The starting design is an antibody Fv modelled against a virion structural protein from an unclassified Caudoviricetes virus.

Target sequence: MSLAGAILISTTIVSGIYAGGSSETTTKMESIDSCWKAVGAIQDTTAANGTKVKVVRTQAGVVLEYEFDNKNIRREMSCVSM

Starting design: VH: QVQLQESGPGLVAPSQSLSITCTVSGFSLTSVFINWVRQPPGKGLEWLGMIQAPGYTFYNSALKSRLSISKDNSKSQVFLKMNSLHTDDTARYYCARIDKYFIDYWGQGTTVTVSS VL: DIVLTQSPASLSASVGETVTITCRASGNIGSNLAWYQQKQGKSPQLLVYYADDLEDGVPSRFSGSGSGTQYSLKINSLQPDDFGSYYCQHDNITTATFGGGTKLEIK

Structure prediction before any mutation:
Amino acid sequence: MSLAGAILISTTIVSGIYAGGSSETTTKMESIDSCWKAVGAIQDTTAANGTKVKVVRTQAGVVLEYEFDNKNIRREMSCVSM
Amino acid sequence: QVQLQESGPGLVAPSQSLSITCTVSGFSLTSVFINWVRQPPGKGLEWLGMIQAPGYTFYNSALKSRLSISKDNSKSQVFLKMNSLHTDDTARYYCARIDKYFIDYWGQGTTVTVSS
Amino acid sequence: DIVLTQSPASLSASVGETVTITCRASGNIGSNLAWYQQKQGKSPQLLVYYADDLEDGVPSRFSGSGSGTQYSLKINSLQPDDFGSYYCQHDNITTATFGGGTKLEIK
Repeated sequence: MSLAGAILISTTIVSGIYAGGSSETTTKMESIDSCWKAVGAIQDTTAANGTKVKVVRTQAGVVLEYEFDNKNIRREMSCVSM
Repeated sequence: QVQLQESGPGLVAPSQSLSITCTVSGFSLTSVFINWVRQPPGKGLEWLGMIQAPGYTFYNSALKSRLSISKDNSKSQVFLKMNSLHTDDTARYYCARIDKYFIDYWGQGTTVTVSS
Repeated sequence: DIVLTQSPASLSASVGETVTITCRASGNIGSNLAWYQQKQGKSPQLLVYYADDLEDGVPSRFSGSGSGTQYSLKINSLQPDDFGSYYCQHDNITTATFGGGTKLEIK
């Protein structure tokens, strides 16, 4: 059981045939374990309607790549111990 | 050249602990995930757990209380420990690499027999 | 937790036939599914990732398909070297699971 909290850092990058953009969110999590489980849950939720979700592992974390509303979405997620 | 090679004890008595070392070459453990998978004789593949590139570990929930995975990046080694062995733990044990997407390289595996 | 159910559990076929193996997920997995081949006495090898992407060096007679909860591996014009066991796999970052496997035997 972790005694330290964690931060989920999520950067969403939108691109396509129209102008793209990016945003970043941070979410406080109870632990590093709960943070990575939340990343998994986001993958599952993103896939819930049958959306094809590509999952790329990186040194820093995980990237989800998928299409929504004729846009390409890249969601980069990482967990950092507090 | 990417290689993974498991080294384990071969024969172990019930109630004892199992330790297997996966030695890798051709890549850095800091950039990949390593999975442990086992296969009982004549049966299917069972995922045991993983260690992520930054060192976080996750386990098969049914086995979590008995498993520990760790690594030494500088020695290019990943370690699997399993406590409280039963004869049902007899299997071929594999370490396997995920570079980006899915397991792209497997070790040859090492057979562990749990018997009196 | 996702459970993968493969069918059939075993299959006999002749060289030159076309076979299809299926994998059903207990929930939507977004094509985050791989297929592995394991020849007798050997380690598994990746064939297909993301449901329908062929790994480099895999013959084009192998193809994957499916989406949501239903996935298939098709092997056209079976060769002697294709006999063995096939496994599907899903991974959601913190857990992974394999299907029960399909043993493909020469008739």

Binder residues carry the prefix HC (heavy chain) or LC (light chain), and all others belong to the target. Numbering runs sequentially along each chain.

The Fv sits across a helical face, which includes Trp36, Gly40 and Gln43, and a strand running from Val53 to Arg57, with a loop at either end. HC Tyr56, HC Phe58 and LC Thr94 gather around Trp36. Arg57 lies against HC Phe33 and HC Ile98 and forms a salt bridge with LC Asp91, while HC Lys100 and HC Tyr101 cover Val56. Just before the strand, Lys52 meets LC Ser31 and pairs with LC Asp52.

All structures here, and all verdicts on whether binding strengthens, weakens or holds, are computed rather than measured. Each mutant is made from the current lead, initially the starting design, and compared with it.

## LC T94F

With LC T94F, in CDR-L3, predicted affinity falls, and the replacement is dropped. Threonine rests against Trp36 and Lys37, whereas phenylalanine lies against Lys37 and Gly40. The rigid ring may be unable to fit beside Trp36, and its new contact along the helix apparently does not compensate.

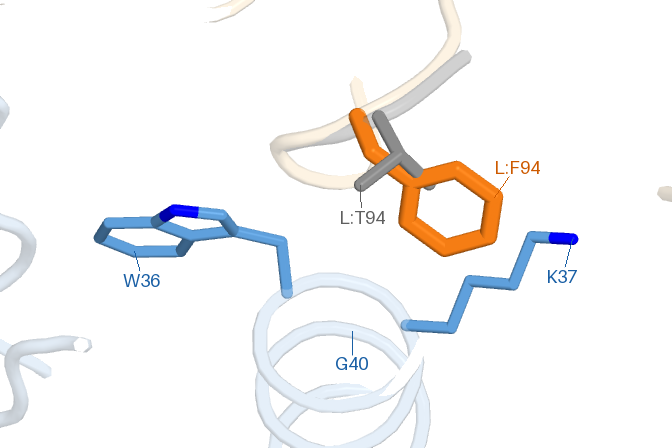
LC T94F is shown with the old side chain in gray, the new one in orange, and target Trp36, Lys37 and Gly40 in blue. Only one of the repeated predictions is pictured each time, with dashes for its possible hydrogen bonds; a bond that most other predictions lack is treated as absent in the text.

## LC S31Y

LC S31Y, in CDR-L1, leaves predicted affinity about the same and is not kept. Tyrosine preserves the Lys52 contact and reaches Thr51, and LC Asp53 gains a salt bridge to Lys52. Hydrogen bonds from LC Gly30 to Val53 and from LC Asn92 to Asp44 disappear, so gains and losses may cancel.

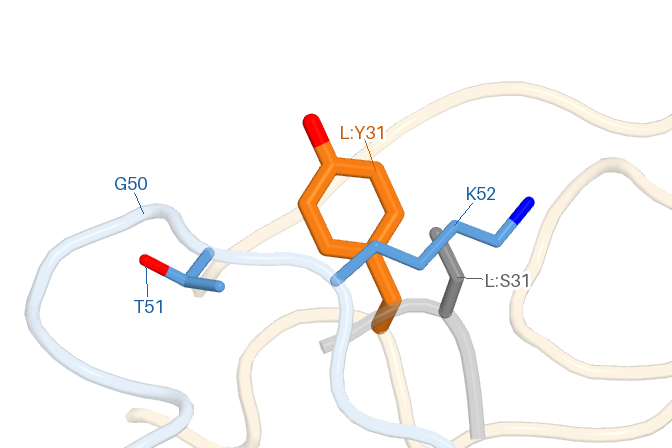
LC S31Y is shown beside target Gly50, Thr51 and Lys52.

## LC T94L

The replacement LC T94L is predicted to be tolerated, without displacing the current lead. Leucine touches both Trp36 and Lys37, as threonine does. Set beside the phenylalanine mutant, this suggests that the hydroxyl is dispensable and that staying against Trp36 matters more.

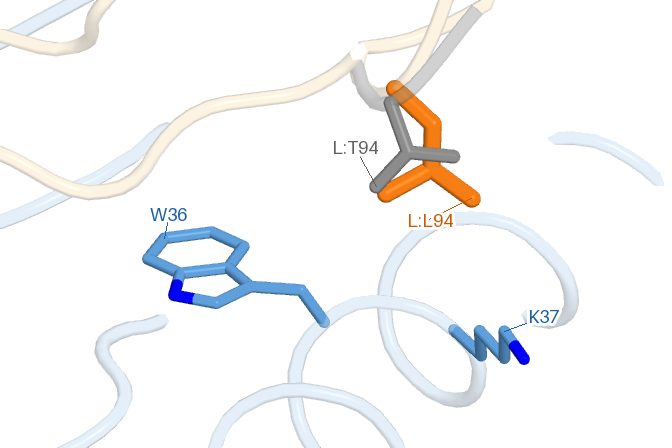
LC T94L appears with target Trp36 and Lys37.

## LC N92R

Predicted affinity holds steady with LC N92R, so asparagine stays. Its hydrogen bond from CDR-L3 to Asp44 becomes a salt bridge with arginine. Charged groups give up favorable hydration when they pair, which may explain why matching this helix charge brings no net gain.

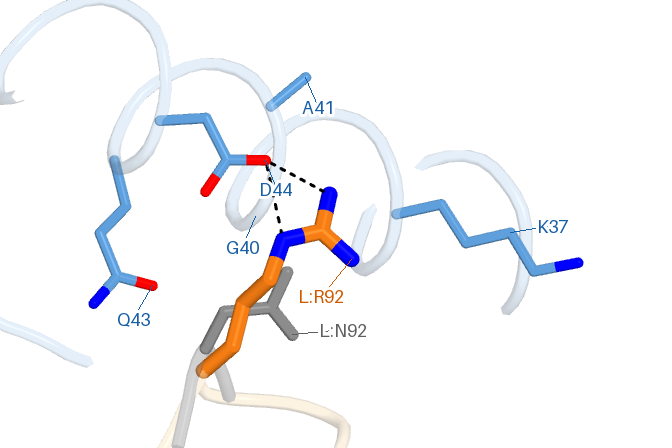
LC N92R is drawn with target Lys37, Gly40, Ala41, Gln43 and Asp44.

## LC S31Q

LC S31Q makes little difference to predicted affinity and is set aside. Glutamine lies against Lys52 just as serine does, and its extra length finds no further steady partner.

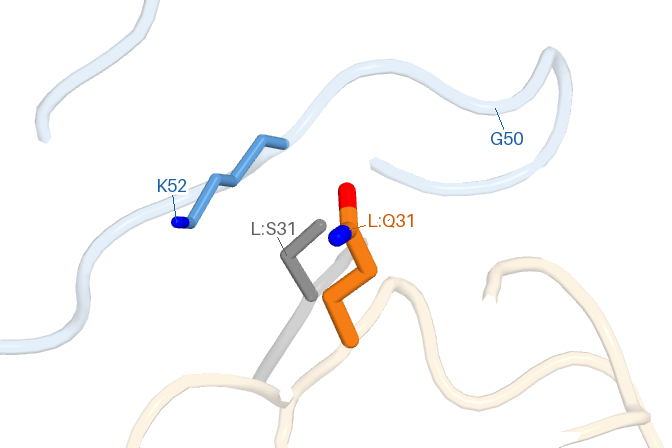
LC S31Q is shown near target Gly50 and Lys52.

## HC F33W

The modelled interface improves with HC F33W, and this mutant becomes the current lead. Phenylalanine in CDR-H1 contacts Arg57, while tryptophan spans both Arg57 and Val62. The larger indole plausibly covers more nonpolar surface while still offering an aromatic face to the arginine. LC Ile93 also gains contact with Val39 and Gly40.

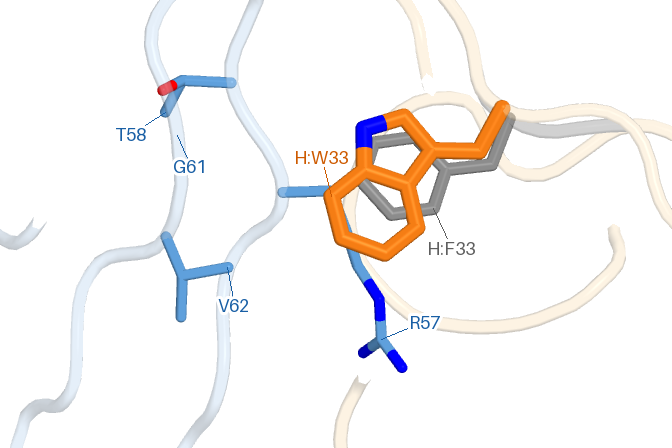
HC F33W appears among target Arg57, Thr58, Gly61 and Val62.

## HC P54N

HC P54N, in CDR-H2, is predicted to be tolerated but is not adopted. Proline only grazes Gln59, and asparagine is similarly tentative toward Trp36, Gln59 and Ala60. Elsewhere the heavy chain gains contacts while CDR-L3 loses hydrogen bonds to Gln43 and Asp44, apparently an even exchange.

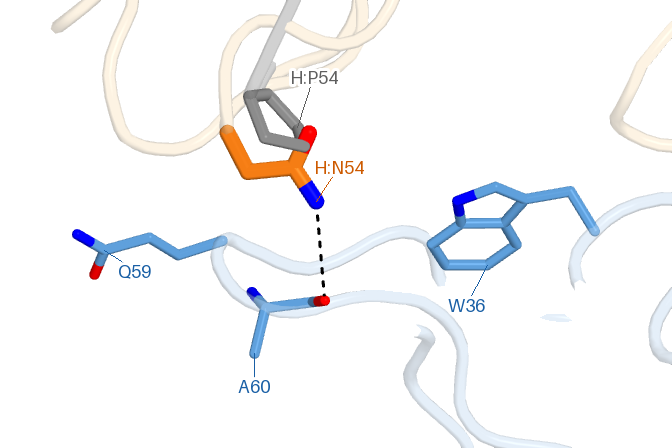
HC P54N is drawn with target Trp36, Gln59 and Ala60.

## HC Y56F

With HC Y56F, predicted affinity is essentially unchanged, and tyrosine is retained. Either ring at this CDR-H2 position rests on Ile32 and Trp36, suggesting that the aromatic surface does the work and the hydroxyl adds little.

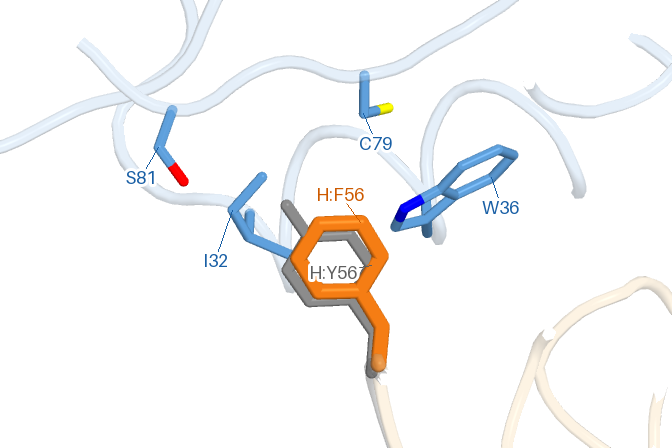
HC Y56F is shown with target Ile32, Trp36, Cys79 and Ser81.

## LC S31Y with HC Trp33

Predicted affinity rises when LC S31Y is made alongside HC Trp33, and the replacement joins the current lead. Tyrosine again adds Thr51 to the Lys52 contact. This time HC Trp33 gains a hydrogen bond to the Thr58 backbone, HC Ala53 meets Gln59 and HC Lys100 settles on Val56, although LC Asn28 leaves Ala48 and HC Tyr56 leaves Trp36.

The tyrosine has the same partners as in the earlier, neutral mutant, so its own contacts do not explain the difference. Its value may depend on how the whole Fv is seated.

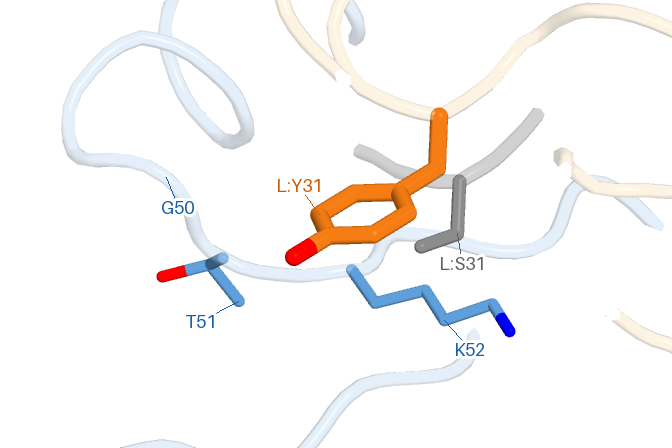
LC S31Y is drawn next to target Gly50, Thr51 and Lys52.

## HC P54Q

HC P54Q is predicted to be advantageous and is carried forward. Where proline skims Gln59, glutamine lies against Ala60 and hydrogen-bonds to its backbone, and HC Tyr56 returns to Trp36. Glutamine is one methylene longer than asparagine, which probably lets it settle on a loop that the shorter amide only brushes.

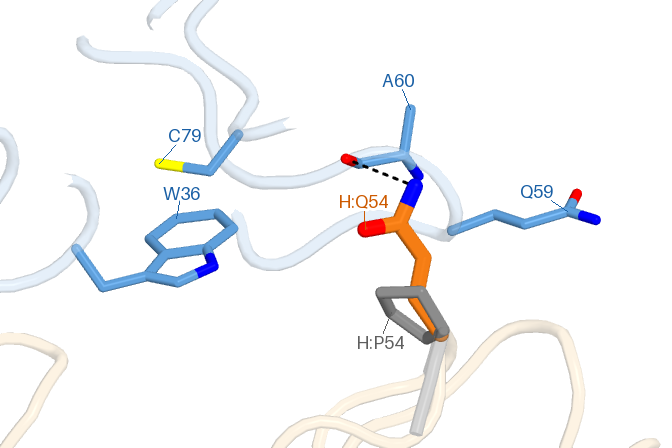
HC P54Q appears with target Trp36, Gln59, Ala60 and Cys79.

## HC D99N

The HC D99N mutant matches the current lead in predicted affinity and is not taken further. Both side chains at this CDR-H3 position make only marginal contact with Arg57, so the charge seems unimportant. The hydrogen bond from HC Gln54 to Ala60 is lost without evident cost, hinting that glutamine contributes more than that bond alone.

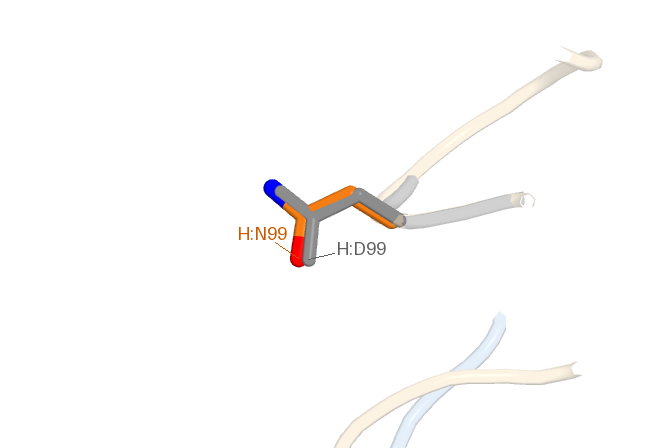
HC D99N is shown with no target residue close enough to be drawn.

## LC Y31S

Predicted affinity decreases with the reversion LC Y31S, so tyrosine stays. Serine gives up Thr51 and Lys52 and has no lasting target contact. HC Tyr101 also loses its packing against Lys54 and Val55 and its hydrogen bond to Glu65, which suggests that the light-chain ring helps seat CDR-H3 on the strand.

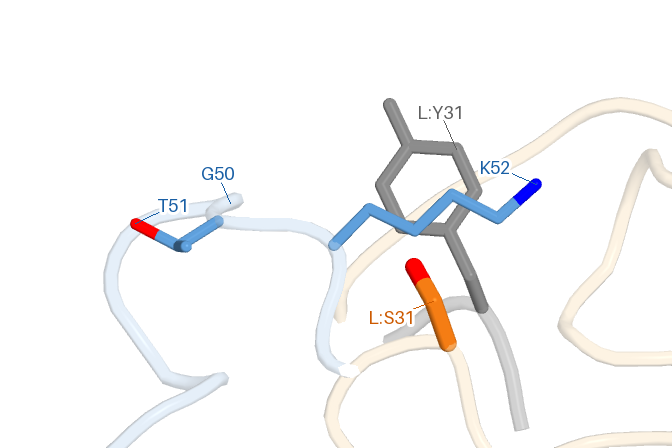
LC Y31S is shown beside target Gly50, Thr51 and Lys52.

## LC Y31G

LC Y31G is predicted to be damaging and is discarded. Glycine holds neither Thr51 nor Lys52, and HC Tyr101 loses the same contacts as in the serine mutant. LC Gly30 recovers its backbone hydrogen bond to Val53, but that appears a poor substitute for the ring.

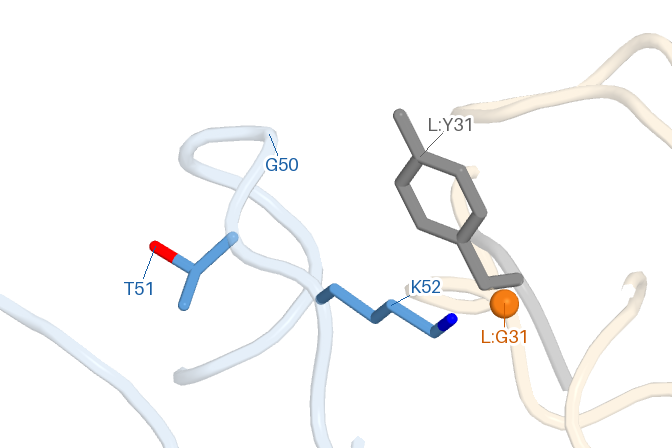
LC Y31G appears with target Gly50, Thr51 and Lys52.

## LC N92D

Little happens to predicted affinity with LC N92D, and the current lead stands. In this background asparagine merely brushes Gly40 and Gln43, and aspartate only Gly40. Together with the neutral arginine mutant, this points to a peripheral position with little preference for charge.

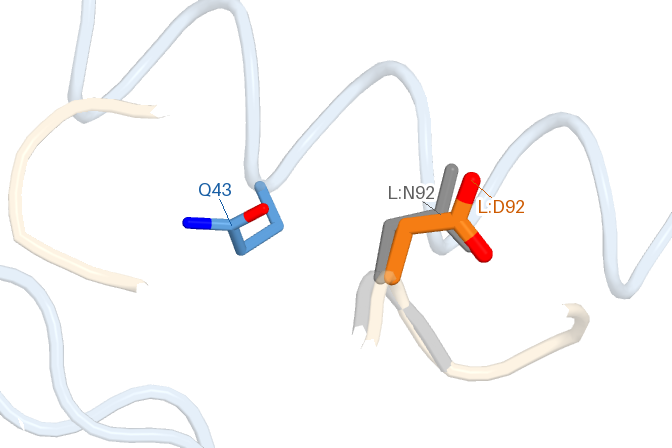
LC N92D is drawn near target Gln43.

## HC W33F

Under the reversion HC W33F the modelled interface deteriorates, and tryptophan is kept. Phenylalanine still meets Arg57 but misses Val62, and it has no ring NH to offer the Thr58 backbone. HC Ala53 and HC Gln54 also lose their packing on Gln59 and Ala60, so the indole may help hold CDR-H2 against that loop.

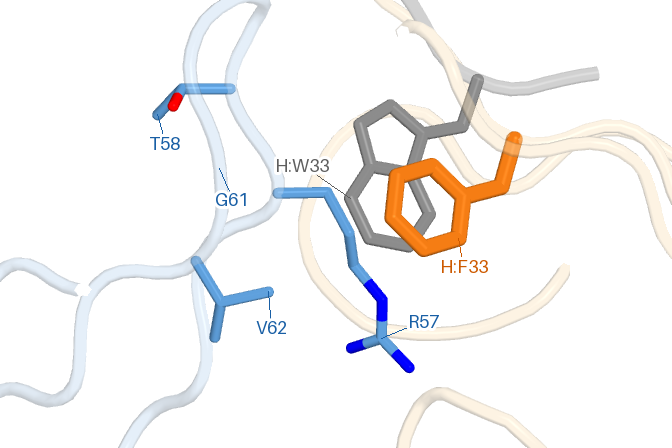
HC W33F is shown among target Arg57, Thr58, Gly61 and Val62.

## HC W33K

Predicted affinity is far lower with HC W33K, which is rejected. The packing on Arg57 and Val62 and the hydrogen bond to Thr58 all disappear, and a positive charge now sits close to Arg57. Repulsion on top of the lost aromatic surface would explain why lysine costs more than phenylalanine.

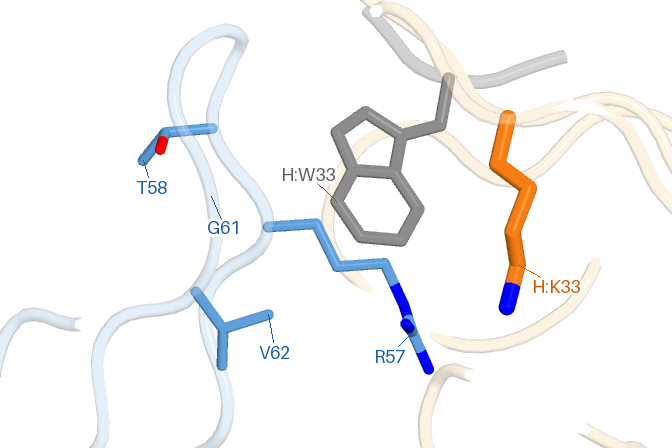
HC W33K is drawn with target Arg57, Thr58, Gly61 and Val62.

## HC A53G

HC A53G is predicted to be tolerated, with no gain to carry forward. Removing the methyl group loosens this CDR-H2 residue's contact with Gln59. HC Gln54 trades its hydrogen bond to Ala60 for a backbone one with Gln59, and HC Trp33 reaches Trp36, adjustments that may make up the loss.

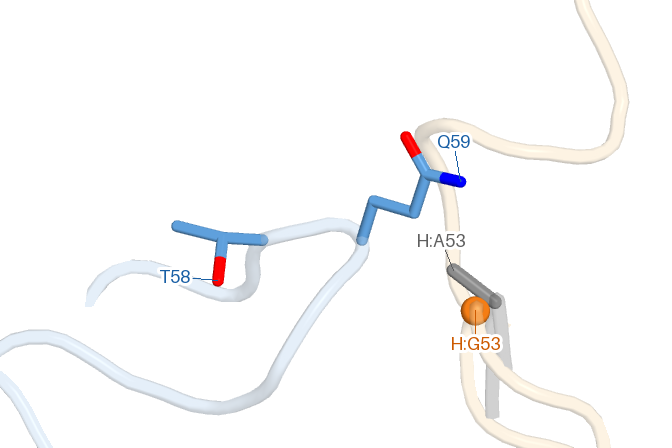
HC A53G appears beside target Thr58 and Gln59.

## LC N32P

With LC N32P, in CDR-L1, predicted affinity falls, and asparagine remains. Proline presses against Gln43, which asparagine hardly reaches, but HC Tyr101 loses its hold on Lys54, Val55 and Glu65. Proline's constrained backbone may shift the Fv toward the helix at the expense of the strand.

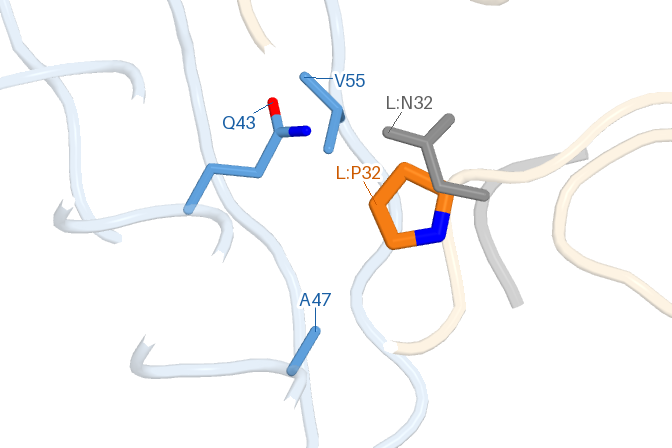
LC N32P is shown with target Gln43, Ala47 and Val55.

## The final design

The best design overall is HC F33W + HC P54Q + LC S31Y. Its predicted affinity is far higher than that of the starting design, and its interface is modelled with confidence.

Final design: VH: QVQLQESGPGLVAPSQSLSITCTVSGFSLTSVWINWVRQPPGKGLEWLGMIQAQGYTFYNSALKSRLSISKDNSKSQVFLKMNSLHTDDTARYYCARIDKYFIDYWGQGTTVTVSS VL: DIVLTQSPASLSASVGETVTITCRASGNIGYNLAWYQQKQGKSPQLLVYYADDLEDGVPSRFSGSGSGTQYSLKINSLQPDDFGSYYCQHDNITTATFGGGTKLEIK

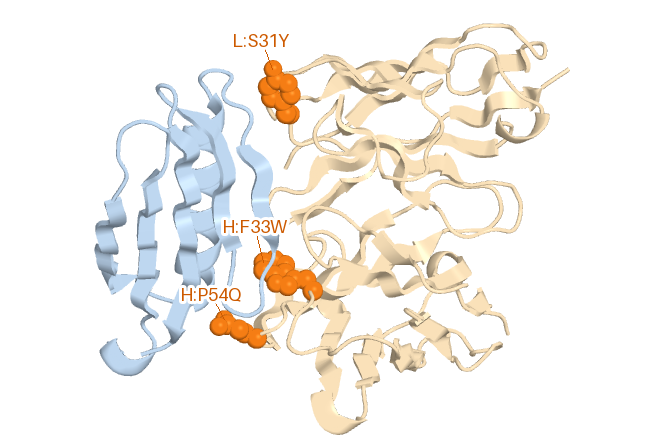
The whole final complex is shown with the target in pale blue, the binder in pale orange, and the side chains that differ from the start as orange spheres.

## What the target wants

The predictions favor a binder that holds the Val53 to Arg57 strand and the loops at both ends. HC position 33 does best with tryptophan, which engages Arg57, Val62 and the Thr58 backbone while LC Asp91 pairs with the arginine's charge. With that tryptophan present, LC position 31 favors tyrosine against Thr51 and Lys52, and HC position 54 favors glutamine, long enough to settle on Ala60. HC Tyr101 along the strand and the acidic LC Asp52 and LC Asp53 near Lys52 look worth preserving, though no mutant tests them directly.

On the helical face, the models accept tyrosine or phenylalanine at HC position 56 and threonine or leucine at LC position 94, both beside Trp36. LC position 92 and HC positions 53 and 99 tolerate the replacements tried but offer no predicted gain.

The predictions argue most strongly against lysine at HC position 33, next to Arg57. They also disfavor a smaller ring there, serine or glycine in place of LC Tyr31, phenylalanine at LC position 94 and proline at LC position 32. A new local contact is best avoided if, in the model, it draws HC Tyr101 away from the strand.